The target was the putative Se/S carrier protein-like domain-containing protein from Syntrophomonadaceae.

Target sequence, possibly a single domain: MSNLIKAEKYALFTFNTTSHALKAEKVLKALGAEFLIVPTLREISSSCGLSVKLSWENIEKYYNDLLENKVPVEGVFRVEKEGKKNNITKIEMA

Starting antibody Fv, with heavy (H:) and light (L:) chains each numbered sequentially: VH: EVQLVQSGPEVKKPGASIKVSCRASGYTFTSSSITWVRQAPGQGLEWMGWINPRSGSTNSAQKFQGRVTMTTDTSTSTAYMEVRSLRSDDTAVYYCARNPSPDDPSDNKVYWGQGTLVTVSS VL: DIVMTQSPLSLPVTLGQPASISCRSSRGFDDDDGDTDLNWFQQRPGQSPRRLIHNASKRDSGVPDRFSGSGSRTDFTLKISRVEAEDVGVYYCMQKDILSATFGQGTKVEIK

In silico complex, binder last:
Amino acid sequence: MSNLIKAEKYALFTFNTTSHALKAEKVLKALGAEFLIVPTLREISSSCGLSVKLSWENIEKYYNDLLENKVPVEGVFRVEKEGKKNNITKIEMA
Amino acid sequence: EVQLVQSGPEVKKPGASIKVSCRASGYTFTSSSITWVRQAPGQGLEWMGWINPRSGSTNSAQKFQGRVTMTTDTSTSTAYMEVRSLRSDDTAVYYCARNPSPDDPSDNKVYWGQGTLVTVSS
Amino acid sequence: DIVMTQSPLSLPVTLGQPASISCRSSRGFDDDDGDTDLNWFQQRPGQSPRRLIHNASKRDSGVPDRFSGSGSRTDFTLKISRVEAEDVGVYYCMQKDILSATFGQGTKVEIK
């Protein structure tokens, strides 16, 4: 599915602060990335209520770009919708 | 120790292209970004652009957009910066610099190449 | 674009005396965490640049403690507490912004 809004498989980046989430948005826009800013899923414990939603294949690329631009990412998650529930897996980044 | 070794000096005519190489050693090439800076004779430093070798993402200063291409070859740990449609005011020493790795909290030093003099004259 | 304005552009100094270089940006960019990506560089005659200070006030490894940086938002200062002969060169501030950066014009420090 090419539309990230409707994606049933996607990734989330979470952040420690709203300021980090907003900086991530600015960096990703400047890179021309495909992403959305979304409310953090209720199933995820996070310090900030904003998350970056992106496709699974872009996790490593944009995680590293954020790191290089001094945007710390609190957590990285793969989300897969299974019926009415979300299957959420936390990814450990190297 | 970290080293950046750049290609040698070049003389070009207006309208030509130049591709400067920057070979890195002494660290994991993909662990940090590379910045390109130039300095015209007797002038100050000018930021040209940035490349992340792991992602391939780049950004360049507005005045160079459309004329500058930055690339890397991770198999040889080499960064490249190409300037097309050279003009006489592109005459400068071109530097590459390795930024500190965000993965290593003890890394807070920028390492520089030796510079590459590019002279553009008829 | 951000413009970085340094003053003075030329700074003759006496050995052993303090020196101070000012840098003003046309726009501040980080104010939530106090994270200011303002850097100071030294370029000795005939050499590649060397970063002295990052994040406005943090010295890089191997930089003598006679160098200090201060300031916030739009106004920044580099100080040399006791100038030594090896401090001759040109000093640049640089503000990093989203995926980009801008150098000041440089301040030439030379011994009287």

All structures and effects described here came from computational prediction, and none was confirmed by experiment.

The first step introduced H:N52I in CDR-H2, where the asparagine had formed a hydrogen bond with D65 on a target helix. Predicted binding was stronger, and the variant became the parent sequence. The isoleucine gave up that bond and packed against target E68, while L:I98 lost its contact with target K23. Although glutamate is charged at its tip, its stem is nonpolar, and a compact branched side chain resting there was probably worth more than the original polar contact.

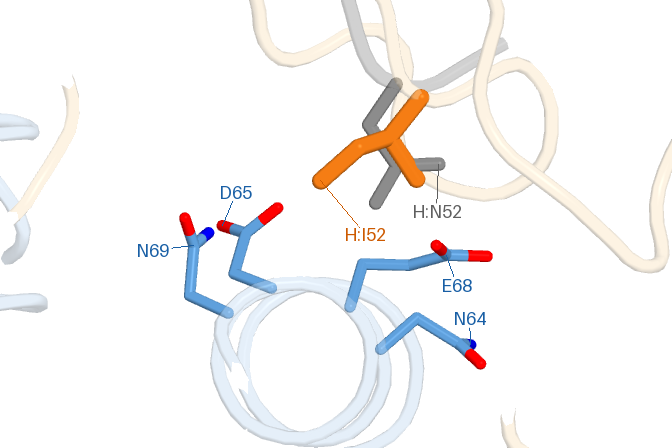
H:N52I is shown near target D65 and E68, with the old side chain in gray, the new one in orange and target residues in blue. In every panel, a dashed line is a polar contact in that particular model; the discussion ignores those that don't recur across predictions.

Two positions along the same loop, H:R54L replaced an arginine that lay against target N64 in the new parent sequence. The result was a predicted loss, and the arginine was kept. Leucine still packed on N64 and also reached target E60, so the added contact brought no benefit. Removing a positive charge close to the acidic E60 may have been the cost.

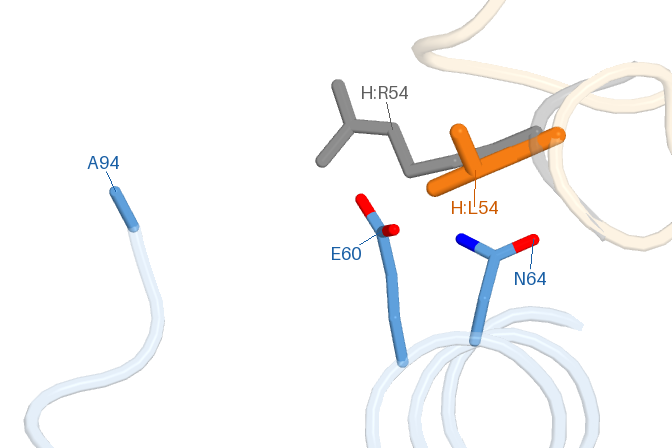
H:R54L is shown with target E60, N64 and A94.

The next step tested H:S55T. This CDR-H2 serine packed on target K61, made a backbone hydrogen bond with it and formed a hydrogen bond with target D65. Predicted binding was essentially unchanged, and the parent sequence stayed as it was. Threonine preserved these interactions and added packing on N64 and D65, although L:I98 lost contact with target V27. The shared hydroxyl group probably explained why either residue served.

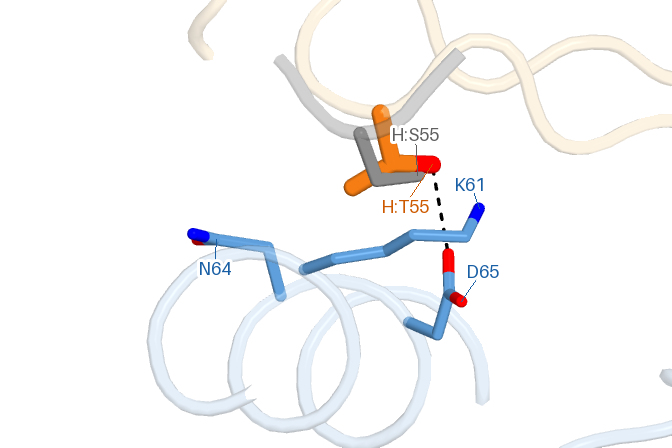
H:S55T is shown with target K61, N64 and D65.

H:S55R placed a long, positively charged side chain at the same site, where serine bonded to target K61 and D65. The mutation was predicted to be severely damaging and was discarded. No reliable bound arrangement emerged, so new contacts could not be assigned. Arginine might in principle pair with D65, but it was probably too large for a position so close to the helix.

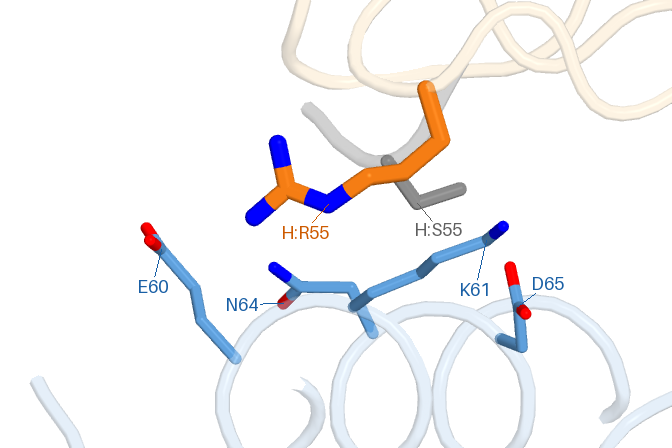
H:S55R is shown with target E60, K61, N64 and D65.

With H:R54Y, an aromatic residue took the place of the arginine resting on target N64. Predicted binding was weaker, so the mutation was not carried forward. Tyrosine packed on E60 and N64 and formed a hydrogen bond with E60, and H:I52 gained contact with target D65. These additions did not account for the decline. Since leucine and tyrosine had both fallen short, the charge or flexibility of arginine appeared more useful here than extra packing.

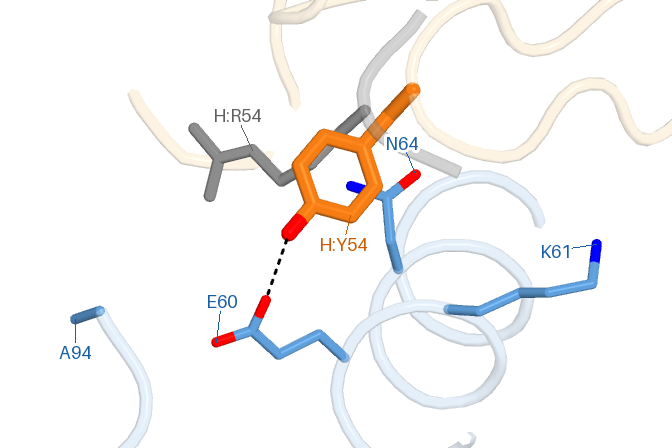
H:R54Y is shown with target E60, K61, N64 and A94.

In CDR-H1, H:S32V altered a serine that only grazed target E68. This step reduced predicted binding, and the serine remained. Valine made similarly marginal contact, while elsewhere H:D103 gained packing on target L67 and L:I98 lost it on target K26. The local contacts offered no clear explanation, though the branched side chain may have shifted the loop.

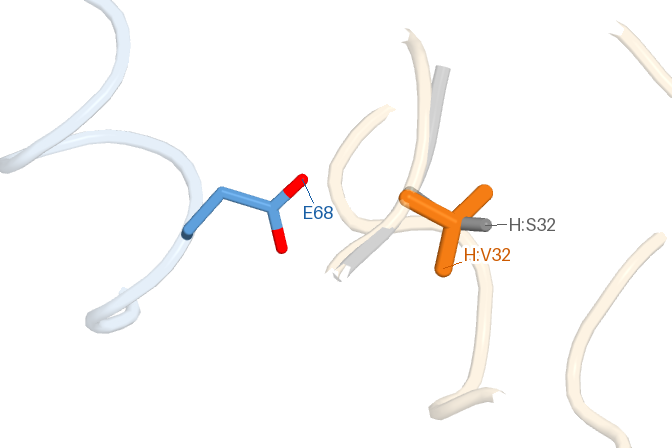
H:S32V is shown beside target E68.

The mutation H:P102F changed the CDR-H3 proline that packed against target L67 and E68. A large predicted loss followed, and the variant was dropped. The complex could not be modelled with confidence. Proline both restricts the backbone and presents a small nonpolar surface, so phenylalanine may have loosened the loop, crowded the helix, or both.

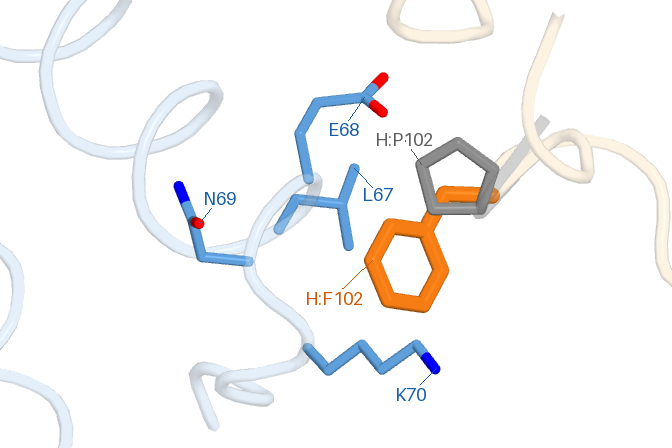
H:P102F is shown with target L67, E68, N69 and K70.

H:S55E returned to the serine that bonded with target K61 and D65, this time introducing a negative charge. Predicted binding was much weaker, and the parent sequence was retained. Again, the modelling gave no dependable placement of the antibody. Repulsion from D65 could have contributed, but the similar result with arginine suggested that side-chain length was a problem with either charge.

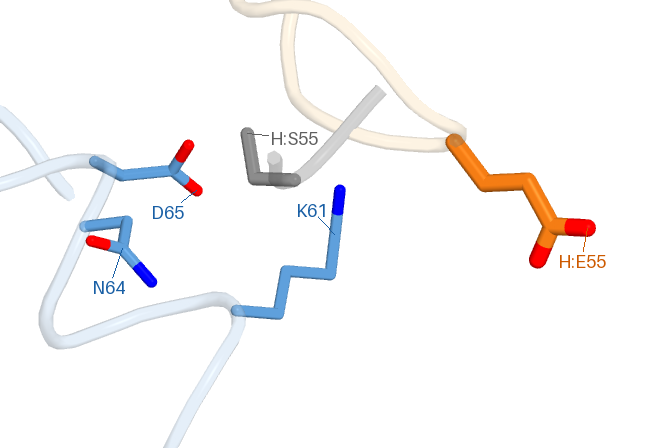
H:S55E, laid onto the earlier design's pose, is shown with target K61, N64 and D65.

H:S55G removed the side chain through which the serine engaged target D65 and packed on K61. The mutation was predicted to be damaging, though less so than the charged replacements, and was set aside. Only the backbone hydrogen bond with K61 survived. Taken together, the variants at this position implied a preference for a small side chain bearing a hydroxyl group, with glycine offering too little and the long residues too much.

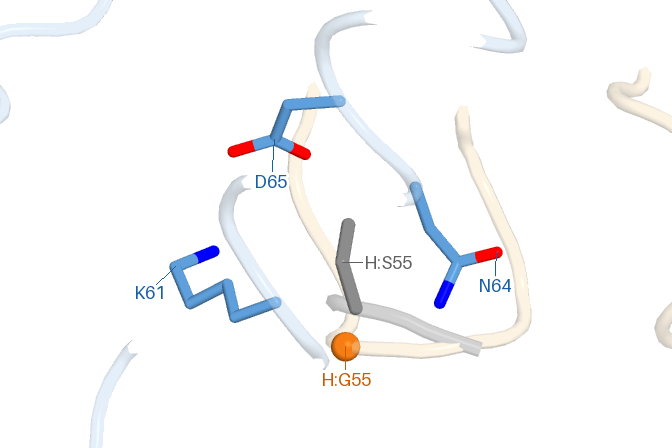
H:S55G is shown with target K61, N64 and D65.

In CDR-H3, H:D103R reversed the charge of an aspartate that made only faint contact with target L67. The step produced a predicted gain, and the mutation joined H:N52I in the parent sequence. Arginine formed a salt bridge with target E68, made a hydrogen bond with N64 and packed on L67. It probably suited this site because its long stem could lie against the leucine while its charged end reached polar partners. Removing a negative charge near E68 may also have helped.

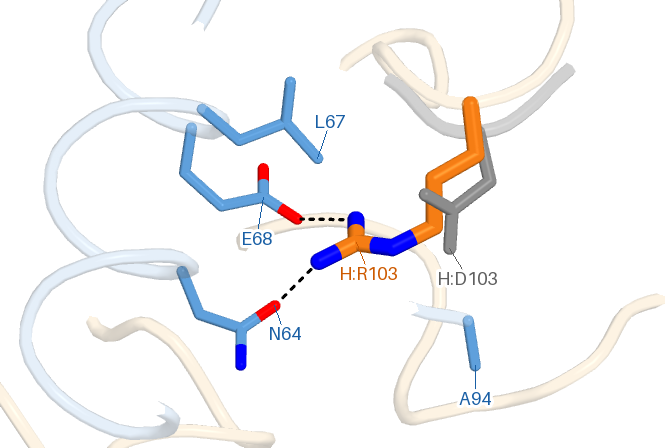
H:D103R is shown with target N64, L67, E68 and A94.

On the light chain, L:I98V shortened a CDR-L3 isoleucine that packed against K26 and V27 in another helical stretch of the target. The mutation was predicted to be tolerated but offered no clear advantage, so isoleucine stayed. Valine maintained contact with both residues, suggesting that the extra carbon of isoleucine contributed little.

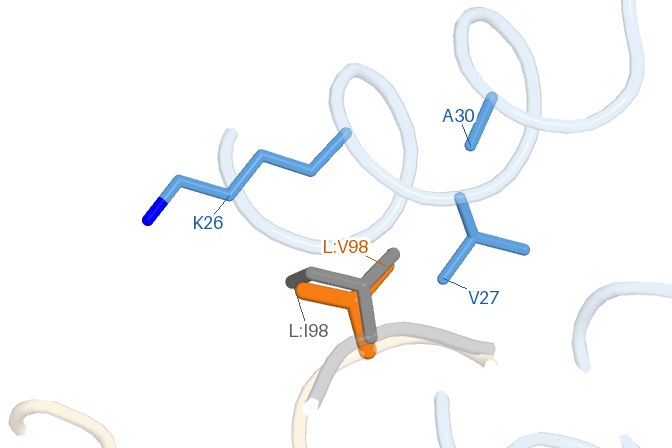
L:I98V is shown with target K26, V27 and A30.

H:S55T was then tested in the parent sequence carrying H:D103R, where the serine still bonded to target K61 and D65. Predicted binding was once more about the same, and serine was retained. Threonine kept the hydrogen bonds and added packing on N64 and D65 as before, while a hydrogen bond between L:K96 and target N69 disappeared. The similar result in both backgrounds supported the view that the added methyl group could be accommodated without net benefit.

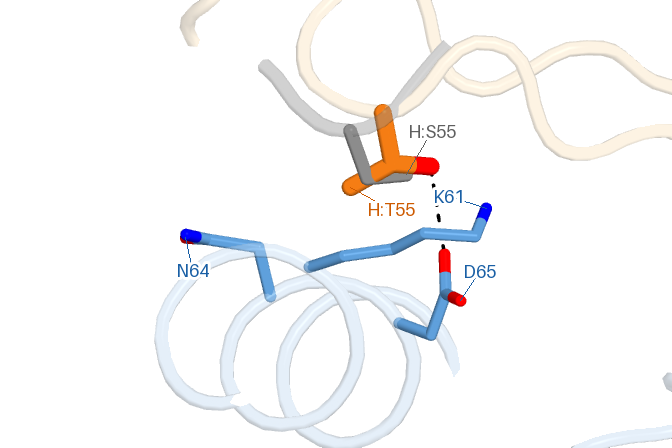
H:S55T is shown in the updated parent sequence with target K61, N64 and D65.

In CDR-L1, L:D33L replaced an aspartate that by this stage only brushed target S19 and H20. Predicted binding improved, and this variant became the parent sequence. Leucine packed on S19, H20 and K23, and the neighboring L:D32 gained packing on target L22, K23 and K26. A nonpolar residue probably lay more readily against the histidine ring and lysine stem than an aspartate with no close charged partner, and it may have let the loop settle onto the helix.

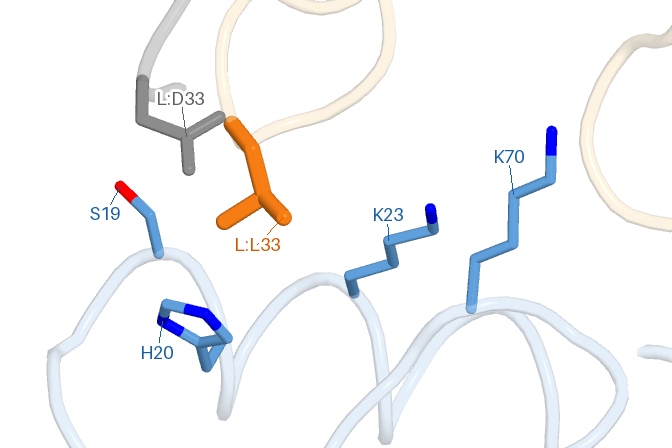
L:D33L is shown with target S19, H20, K23 and K70.

H:I52L exchanged the isoleucine packed on target E68 for its isomer. The outcome was a predicted loss, and isoleucine was kept. Leucine contacted both D65 and E68, but the backbone hydrogen bond between H:S33 and target E68 was lost. Nonpolar character alone was therefore unlikely to explain the earlier benefit at this position. Isoleucine branches closer to the backbone, a shape that may have allowed it to pack without disturbing the adjacent loop.

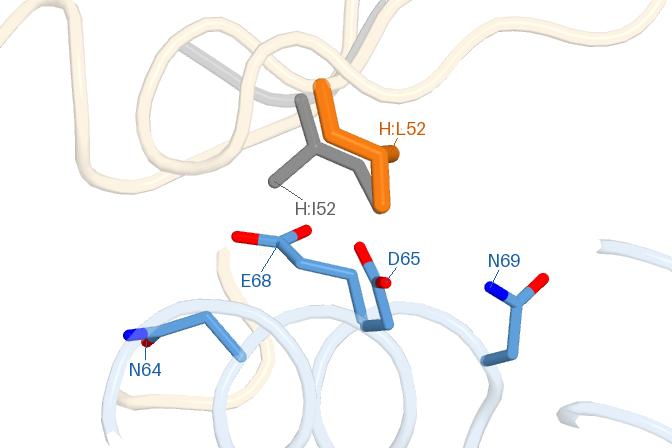
H:I52L is shown with target N64, D65, E68 and N69.

In CDR-H1, H:S31R lengthened a serine that had minimal contact with target E68. Predicted binding was effectively unchanged, and the mutation was not adopted. Arginine only skimmed E68 and the target loop residue A94, although H:R54 gained a salt bridge with target E60. The position was probably too peripheral for the added charge to find a close partner.

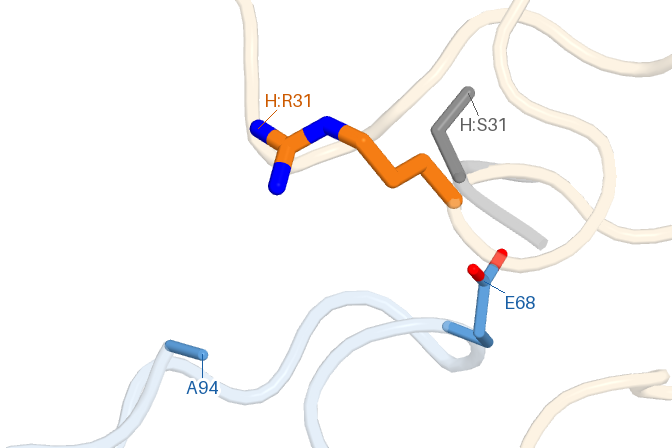
H:S31R is shown with target E68 and A94.

The best design overall carried H:N52I, H:D103R and L:D33L. Its interface was modelled with confidence, and its predicted binding was much stronger than that of the starting antibody.

Final sequence: VH: EVQLVQSGPEVKKPGASIKVSCRASGYTFTSSSITWVRQAPGQGLEWMGWIIPRSGSTNSAQKFQGRVTMTTDTSTSTAYMEVRSLRSDDTAVYYCARNPSPRDPSDNKVYWGQGTLVTVSS VL: DIVMTQSPLSLPVTLGQPASISCRSSRGFDDDLGDTDLNWFQQRPGQSPRRLIHNASKRDSGVPDRFSGSGSRTDFTLKISRVEAEDVGVYYCMQKDILSATFGQGTKVEIK

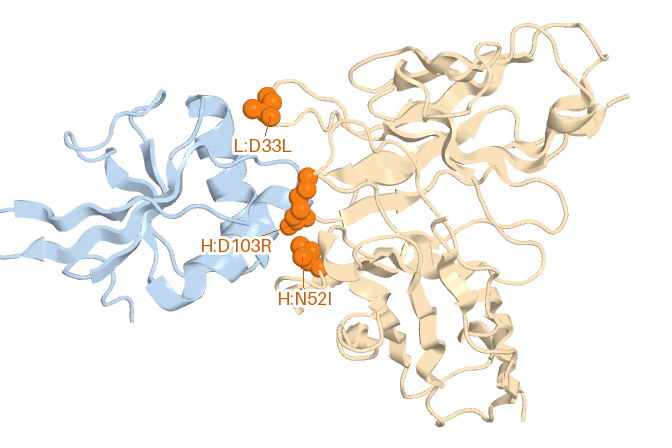
The whole final complex is shown with the target in pale blue, the binder in pale orange and the side chains that differ from the start as orange spheres.

The predictions favored a binder that engaged two helical stretches of the target. Along target K61 to E68, the heavy chain did best with isoleucine at H:52 against E68, arginine at H:54 beside N64, and serine or threonine at H:55 bonding to K61 and D65. Proline was preferred at H:102 against L67 and E68, and arginine at H:103 linked N64, L67 and E68. H:S33 and H:S57 supplied further hydrogen bonds but were not varied.

Along target S19 to L31, the predictions favored leucine at L:33 and accepted isoleucine or valine at L:98. The untested L:L99 packed on A30 and L31, while L:D31, L:D32 and L:D37 formed salt bridges with target K23, K26 and K70, respectively. The changes most strongly disfavored were long charged residues at H:55 and phenylalanine at H:102, followed by glycine at H:55, leucine or tyrosine at H:54, leucine at H:52 and valine at H:32. Additional contacts alone did not ensure a predicted gain, which appeared to depend on matching shape and charge while preserving the neighboring interactions.